A phenylalanine on one of the target's strands is the landmark of this site, with leucines, valines and a tyrosine nearby and a short loop at the edge. The target is intraflagellar transport protein 122 homolog from Ecdysozoa, possibly just one domain of it, and the binder is a 123-residue nanobody. All structures and changes in binding described here come from calculation, and none has been measured.

Target sequence: MNISEGSCVYDLAFKPDGSQLLVAAGTRVLVYDSTEGTLLHSLKGHKDLVYAVAFSHDGEKFASGSADKSVIIWTEEHEGTLKYT

Starting nanobody: QVQLQESGGGLVQAGGSLRLSCAASGQTSSIILMGWFRQAPGKEREFVALIALSNGRTYYADSVQGRFTISRDNAETTVYLQMNSLKPEDTAVYYCAAYRFPPPNPEQLYVYWGQGTQVTVSS

Predicted starting complex, target first:
């Protein structure tokens, strides 16, 4: 598996309690357990590069923004519930 | 393949300041996030502060927000933790962490750790 210098992580976000790390990688949002480092979810929904991720202040939701001109709001169950262009 | 060297720990009175440094060497091009965790005796290692190397975005634990500042030196892969207004509860071994991405196993984050530097805050 070649990992090129063009393969990049555009953004990262920590859940406010520090328990999860979000990684904007390619067209996916990856969710990792911060303590054990395990991949919890690889979230599909965007059709182009994800360039931004952020948790809500209380940590119950997070948002991802993409070059596909959309924003998805993700719930604690990791399902996209709102999409705006 | 990446070596992390912490420095700057020591003994300081409550209300004082310290500055920690962590220098990364080796194959540092894959490091996306660097920062600090700490572990007090009998407690779990806890997050303190992180900085994303691509865009400079910083993240802080609530317990240090407003008192600690993480920064980096772009010329060398080095991060700093400026610790102000230190309290006895900040006493811990502080570990530098550097996150590699993509990890060799995509289901598991890969983190390089330093050996730790002791910070002791006396009352």

Numbering runs sequentially along each chain and follows no antibody scheme. At the start, binder F47 and L50 lie against that phenylalanine, target F14, while binder I32, L33 and Y59 meet target L12. In CDR3, F101 covers target V9, V23, A25, L30 and Y32, and residues 107 to 109 run along the target loop from E36 to L39. Each variant is built on the working design, the best so far, and compared with it.

L50F, in CDR2, is predicted to boost binding. Both leucine and phenylalanine rest against target F14, so the gain presumably comes from a better fit to the same partner. This variant becomes the working design.

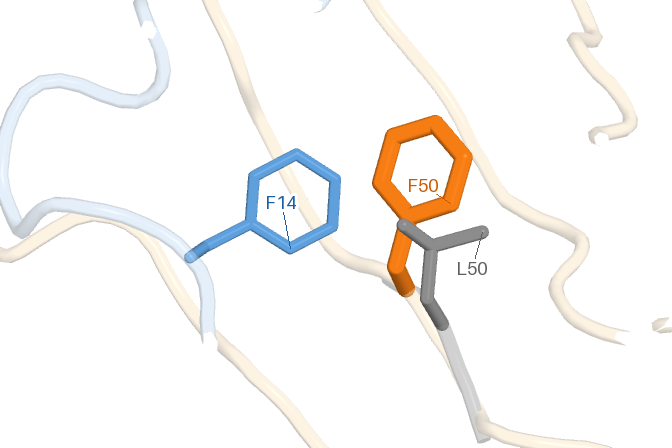
L50F beside target F14, with the old side chain in gray, the new one in orange and target residues in blue. These views use one predicted model apiece and draw its polar contacts as dashes; the discussion ignores those that don't recur across predictions.

Y99L, in CDR3, ranks worse. The tyrosine lies against target F14, L21 and S34 and hydrogen bonds to the S34 backbone, whereas leucine only grazes L21. The nanobody repositions, and the contacts it picks up elsewhere apparently do not compensate.

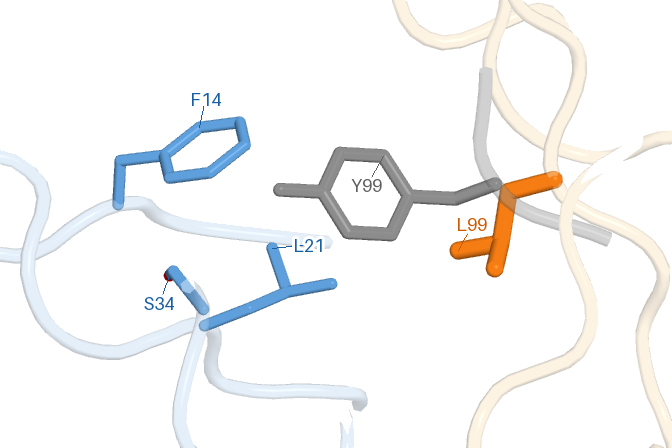
Y99L with target F14, L21 and S34.

S54G, in CDR2, leaves predicted binding about the same. The serine only brushes target M1 and glycine has no consistent partner, so little is at stake. S54 is retained.

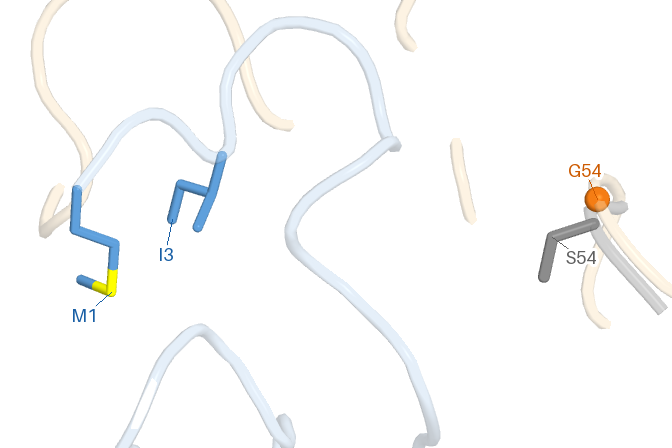
S54G with target M1 and I3.

N55I, Y59E and Y99Q together are strongly disfavored by the calculation, which finds no reliable binding arrangement. Binder N55 is marginal, near target D11, but the two tyrosines cover target L12, A13, F14 and L21. Replacing both rings with polar side chains plausibly strips this nonpolar surface of its partners, though the blame cannot be divided.

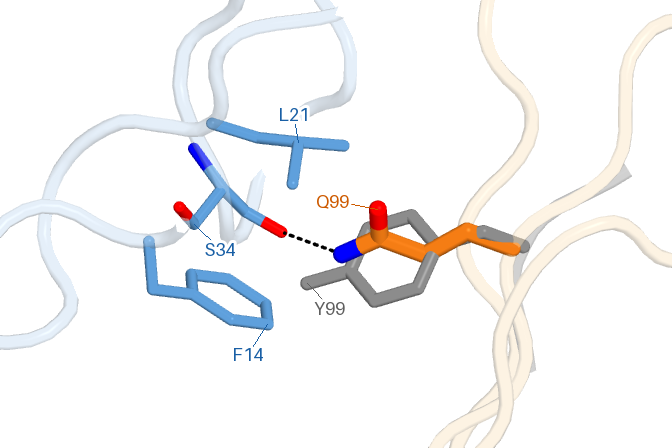
Y99Q with target F14, L21 and S34.

L33F, in CDR1, is predicted to be tolerated, without advantage. Phenylalanine keeps the leucine's contacts with target L12, F14 and L21 and adds A13, while binder F37 loses target T35. The working design is unchanged.

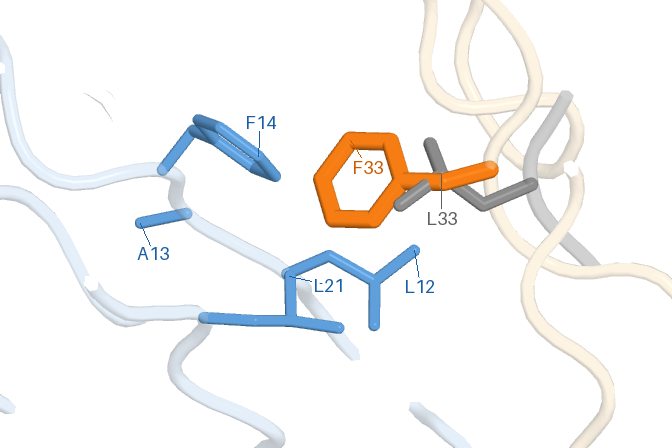
L33F with target L12, A13, F14 and L21.

I32F, L53Q and Y59F in combination rank about level and are not kept. Binder position 32 still meets target L12, and position 53 gives up only a faint touch on target M1. F59 stays on L12 but loses A13, F14 and the hydrogen bond to the L12 backbone, suggesting that this bond is dispensable.

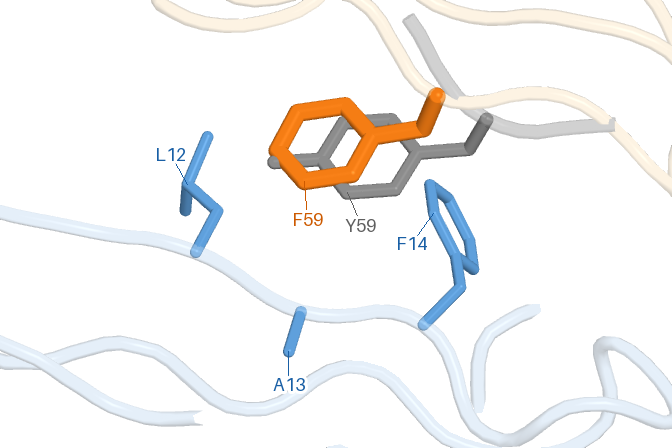
Y59F with target L12, A13 and F14.

F50I makes no appreciable difference to predicted binding. Isoleucine also sits against target F14, although binder Y99 loses target L21. A ring thus seems unnecessary at position 50, and the contacts do not explain why leucine does less well. F50 stays.

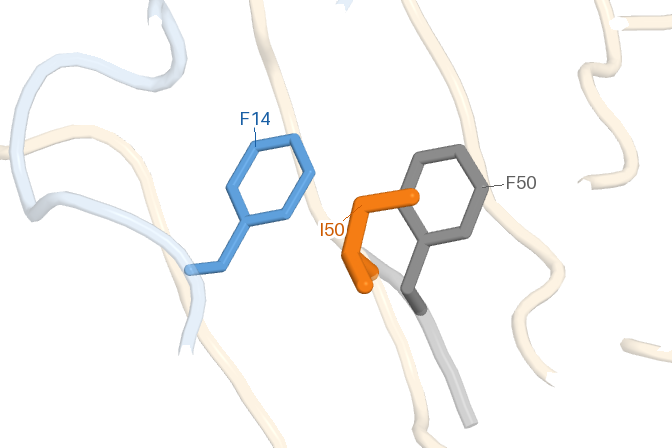
F50I beside target F14.

L109Y, in CDR3, is predicted to diminish binding. Tyrosine still lies against target Y32 and G37, but the backbone hydrogen bond to G37 disappears, as do the bonds from binder E107 and Q108 to the backbone of target L39 and E36. The larger side chain probably pries CDR3 away from this loop.

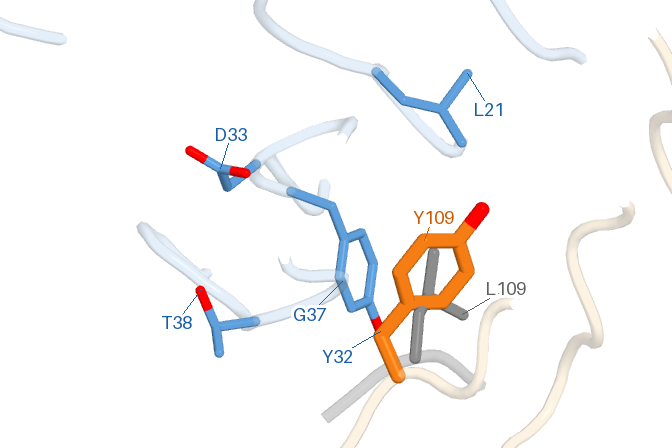
L109Y with target L21, Y32, D33, G37 and T38.

The combination of F50Y, L109F and V111N ranks far worse, and no dependable complex is predicted. It adds a hydroxyl beside target F14, a ring beside target Y32 and G37, and a polar group where valine skims target S34, T35 and G37. Bulk at 109 is a suspect, given L109Y, but any of these substitutions could contribute.

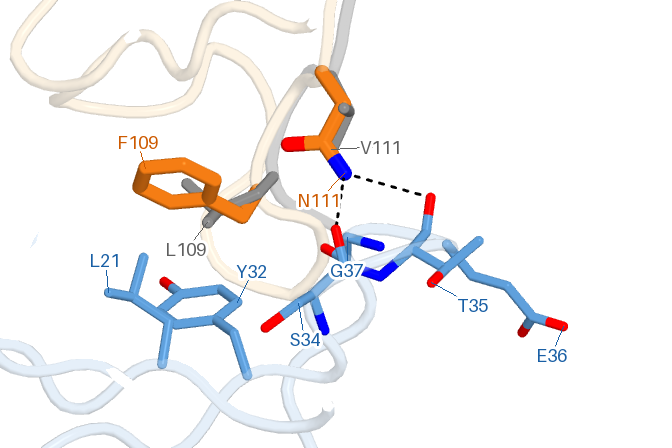
L109F and V111N with target L21, Y32 and the stretch from S34 to G37.

R57V, in CDR2, is neutral in the calculation. Valine gives up the arginine's salt bridge with target D11 and finds no replacement. Salt bridges open to water often contribute little, which may be the case here. R57 remains.

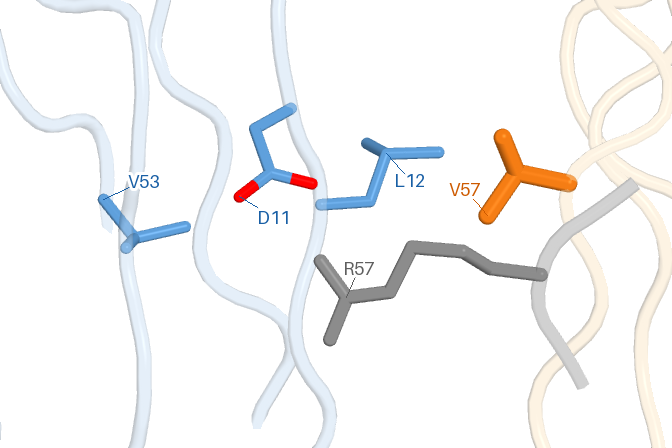
R57V with target D11, L12 and V53.

Q108D, in CDR3, is predicted to be tolerated. The glutamine's hydrogen bond to the target E36 backbone goes, and aspartate only grazes target Y32. As the nanobody resettles, binder Y59 trades target A13 and F14 for a hydrogen bond to D11, and binder E107 bonds through its backbone to Y32. With no net gain, the variant is set aside.

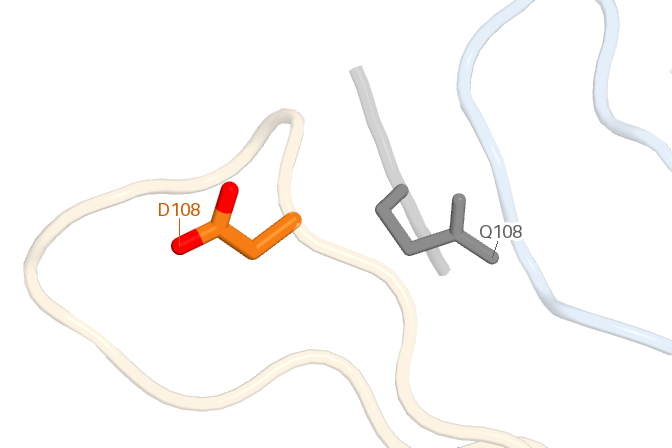
Q108D, with the old binder laid onto the new pose and no target residue near enough to draw.

With L53F, Q108L and L109I, the ranking again holds steady. Binder F53 has no regular partner, L108 loses the bond to target E36, and I109 keeps target Y32 and G37 without the backbone bond. Binder E107 swaps its bond to target L39 for a salt bridge with target R28, and binder W113 bonds to the target T35 backbone. These exchanges seem to cancel, and nothing is carried forward.

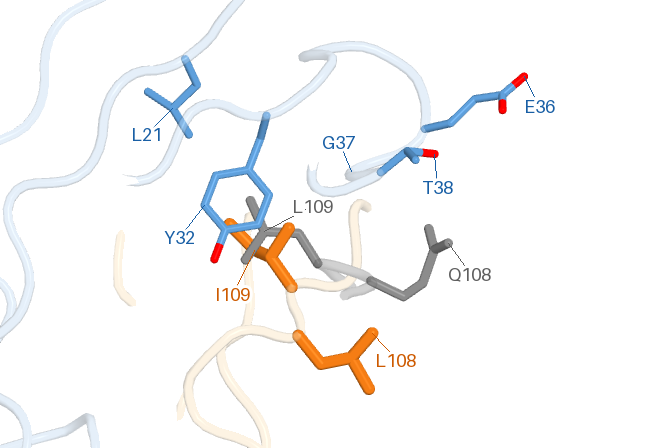
L109I and Q108L with target L21, Y32, E36, G37 and T38.

R57Y, Y99H and F101W are together predicted to be severely damaging, leaving no trustworthy model of the complex. They remove the arginine that pairs with target D11, put a smaller, more polar ring by target F14, and enlarge the ring facing target V23 and Y32. Since R57V is neutral, the CDR3 substitutions are the likelier causes, but neither is isolated.

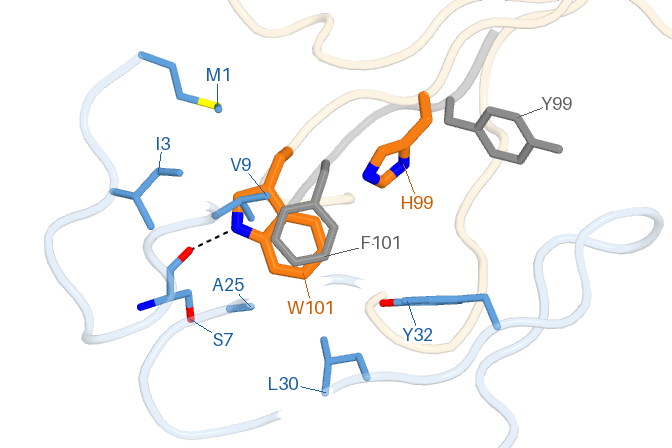
F101W and Y99H with target residues including V9, A25, L30 and Y32.

Y99R ranks far worse. Arginine hydrogen bonds to target Y32 but abandons the tyrosine's contacts with F14, L21 and S34, and binder L33, F47 and W113 each lose a contact too. A flexible, charged side chain appears to be a poor substitute for a ring on this largely nonpolar surface.

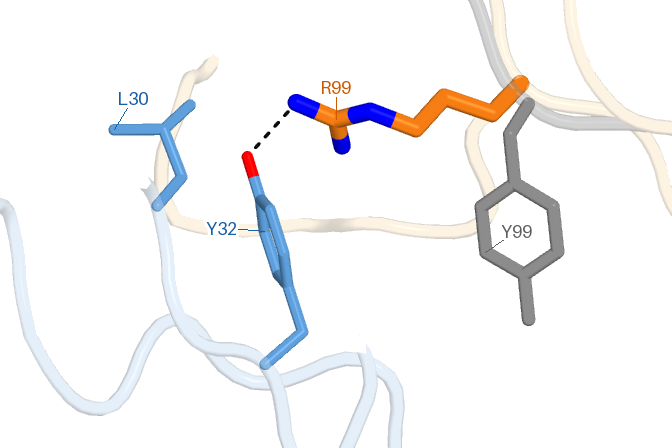
Y99R with target L30 and Y32, the old binder laid onto the new pose.

S30Y, F101I and Q108I as a set are favored by the calculation. Binder I101 retains only target V23 and Y32 from the phenylalanine's patch, and neither Y30, in CDR1, nor I108 holds a lasting contact. The nanobody moves, bringing binder E107 against target L30 and bonding W113 to the target T35 backbone, while the backbone bonds to target G37 and L39 lapse. The contacts neither explain the gain nor single out a substitution. All three enter the working design.

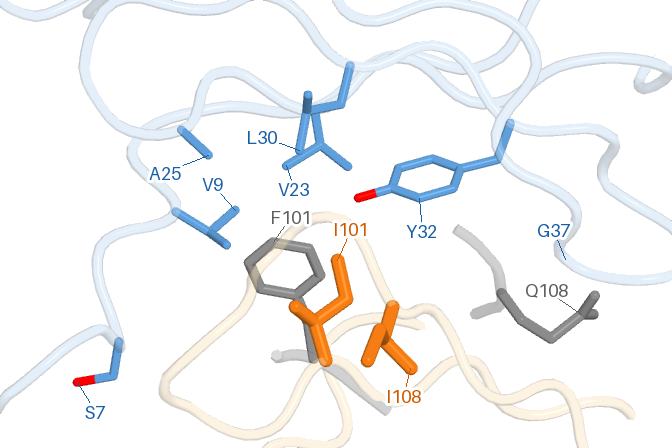
F101I and Q108I with target residues including V9, V23, L30, Y32 and G37.

I32V, L33Y and Y99W jointly leave predicted binding much as it was, and are not adopted. Binder V32 keeps target L12, and Y33 keeps L12, F14 and L21. Tryptophan loses L21 but preserves the F14 contact and the hydrogen bond to the target S34 backbone. A large ring with a hydrogen bond donor may be what position 99 needs.

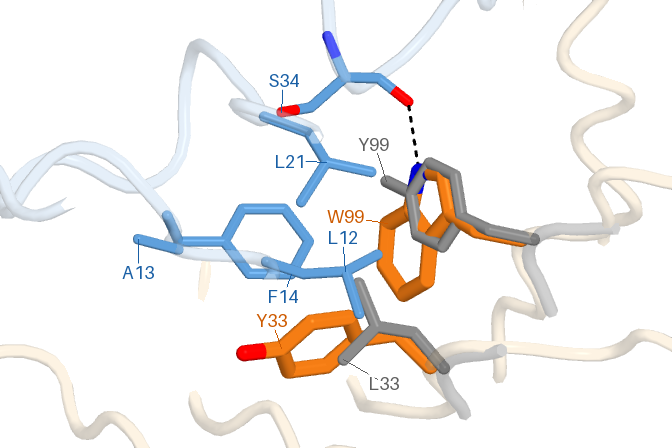
Y99W and L33Y with target L12, A13, F14, L21 and S34.

S29L, in CDR1, has no evident effect on the ranking. Neither side chain engages the target consistently, and the serine stays.

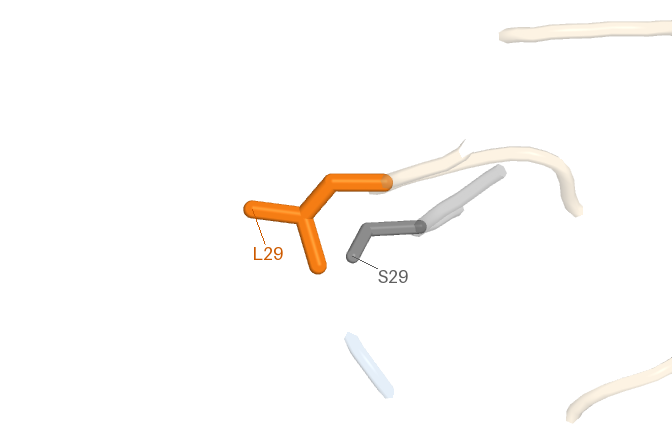
S29L, with no target residue near enough to draw.

L33A is predicted to be highly advantageous. Alanine keeps only target F14, giving up L12 and L21, and binder F47 and Y59 lose F14 and L12 respectively. In return, binder F50 reaches target G18, I101 reaches V9 and L109 reaches L21. One reading, consistent with phenylalanine and tyrosine bringing no gain, is that any bulky residue here keeps its neighbors from settling against the target. A33 joins the working design.

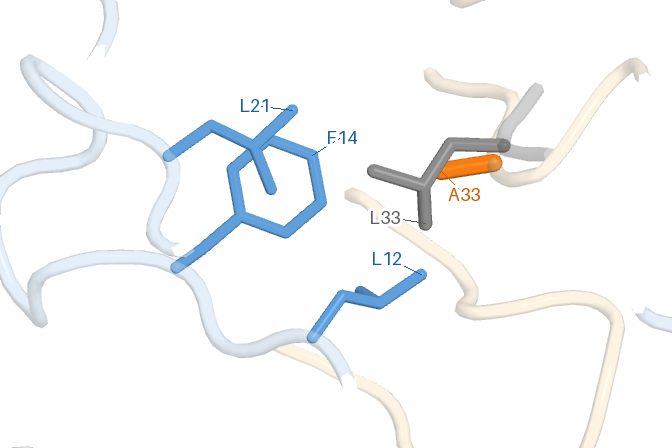
L33A with target L12, F14 and L21.

A52L, in CDR2, is disfavored by the calculation. Leucine keeps the alanine's contact with target L12 and adds F14, so the contacts alone do not explain the loss, though crowding is plausible. A52 is kept.

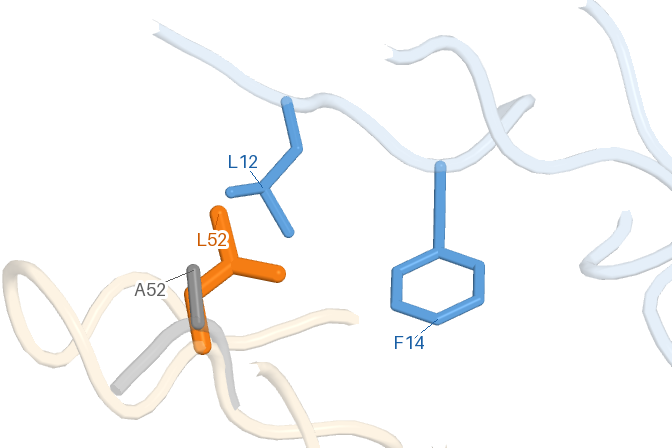
A52L with target L12 and F14.

The best design overall carries S30Y, L33A, L50F, F101I and Q108I. It ranks far better than the starting nanobody, and its interface is predicted with confidence.

Final nanobody: QVQLQESGGGLVQAGGSLRLSCAASGQTSYIIAMGWFRQAPGKEREFVAFIALSNGRTYYADSVQGRFTISRDNAETTVYLQMNSLKPEDTAVYYCAAYRIPPPNPEILYVYWGQGTQVTVSS

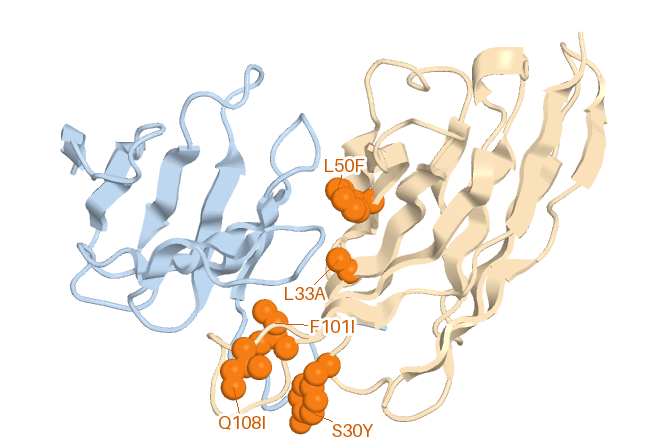
The final complex, with the target in pale blue, the binder in pale orange and side chains that differ from the start as orange spheres.

Against this target, the predictions favor well-fitted nonpolar side chains around target F14. Binder position 99 has the clearest requirement, a large ring that meets F14 and donates a hydrogen bond to the target S34 backbone: tyrosine, or perhaps tryptophan. Position 50 does well with phenylalanine or isoleucine, while positions 33 and 52 do best with alanine. Binder I32 and Y59 complete this side, against target L12 and A13.

On the other side, the predictions favor binder I101, P106 and L109 around target Y32, with the isoleucine supported only as part of a combination and the proline never varied. The salt bridge to target D11 and the hydrogen bonds from binder side chains 59 and 108 appear optional, and the substitutions tried at 29 and 54 matter little. The calculation argues against leucine or arginine at 99, a ring at 109 and extra bulk at 33 or 52, even when the larger side chain touches more of the target.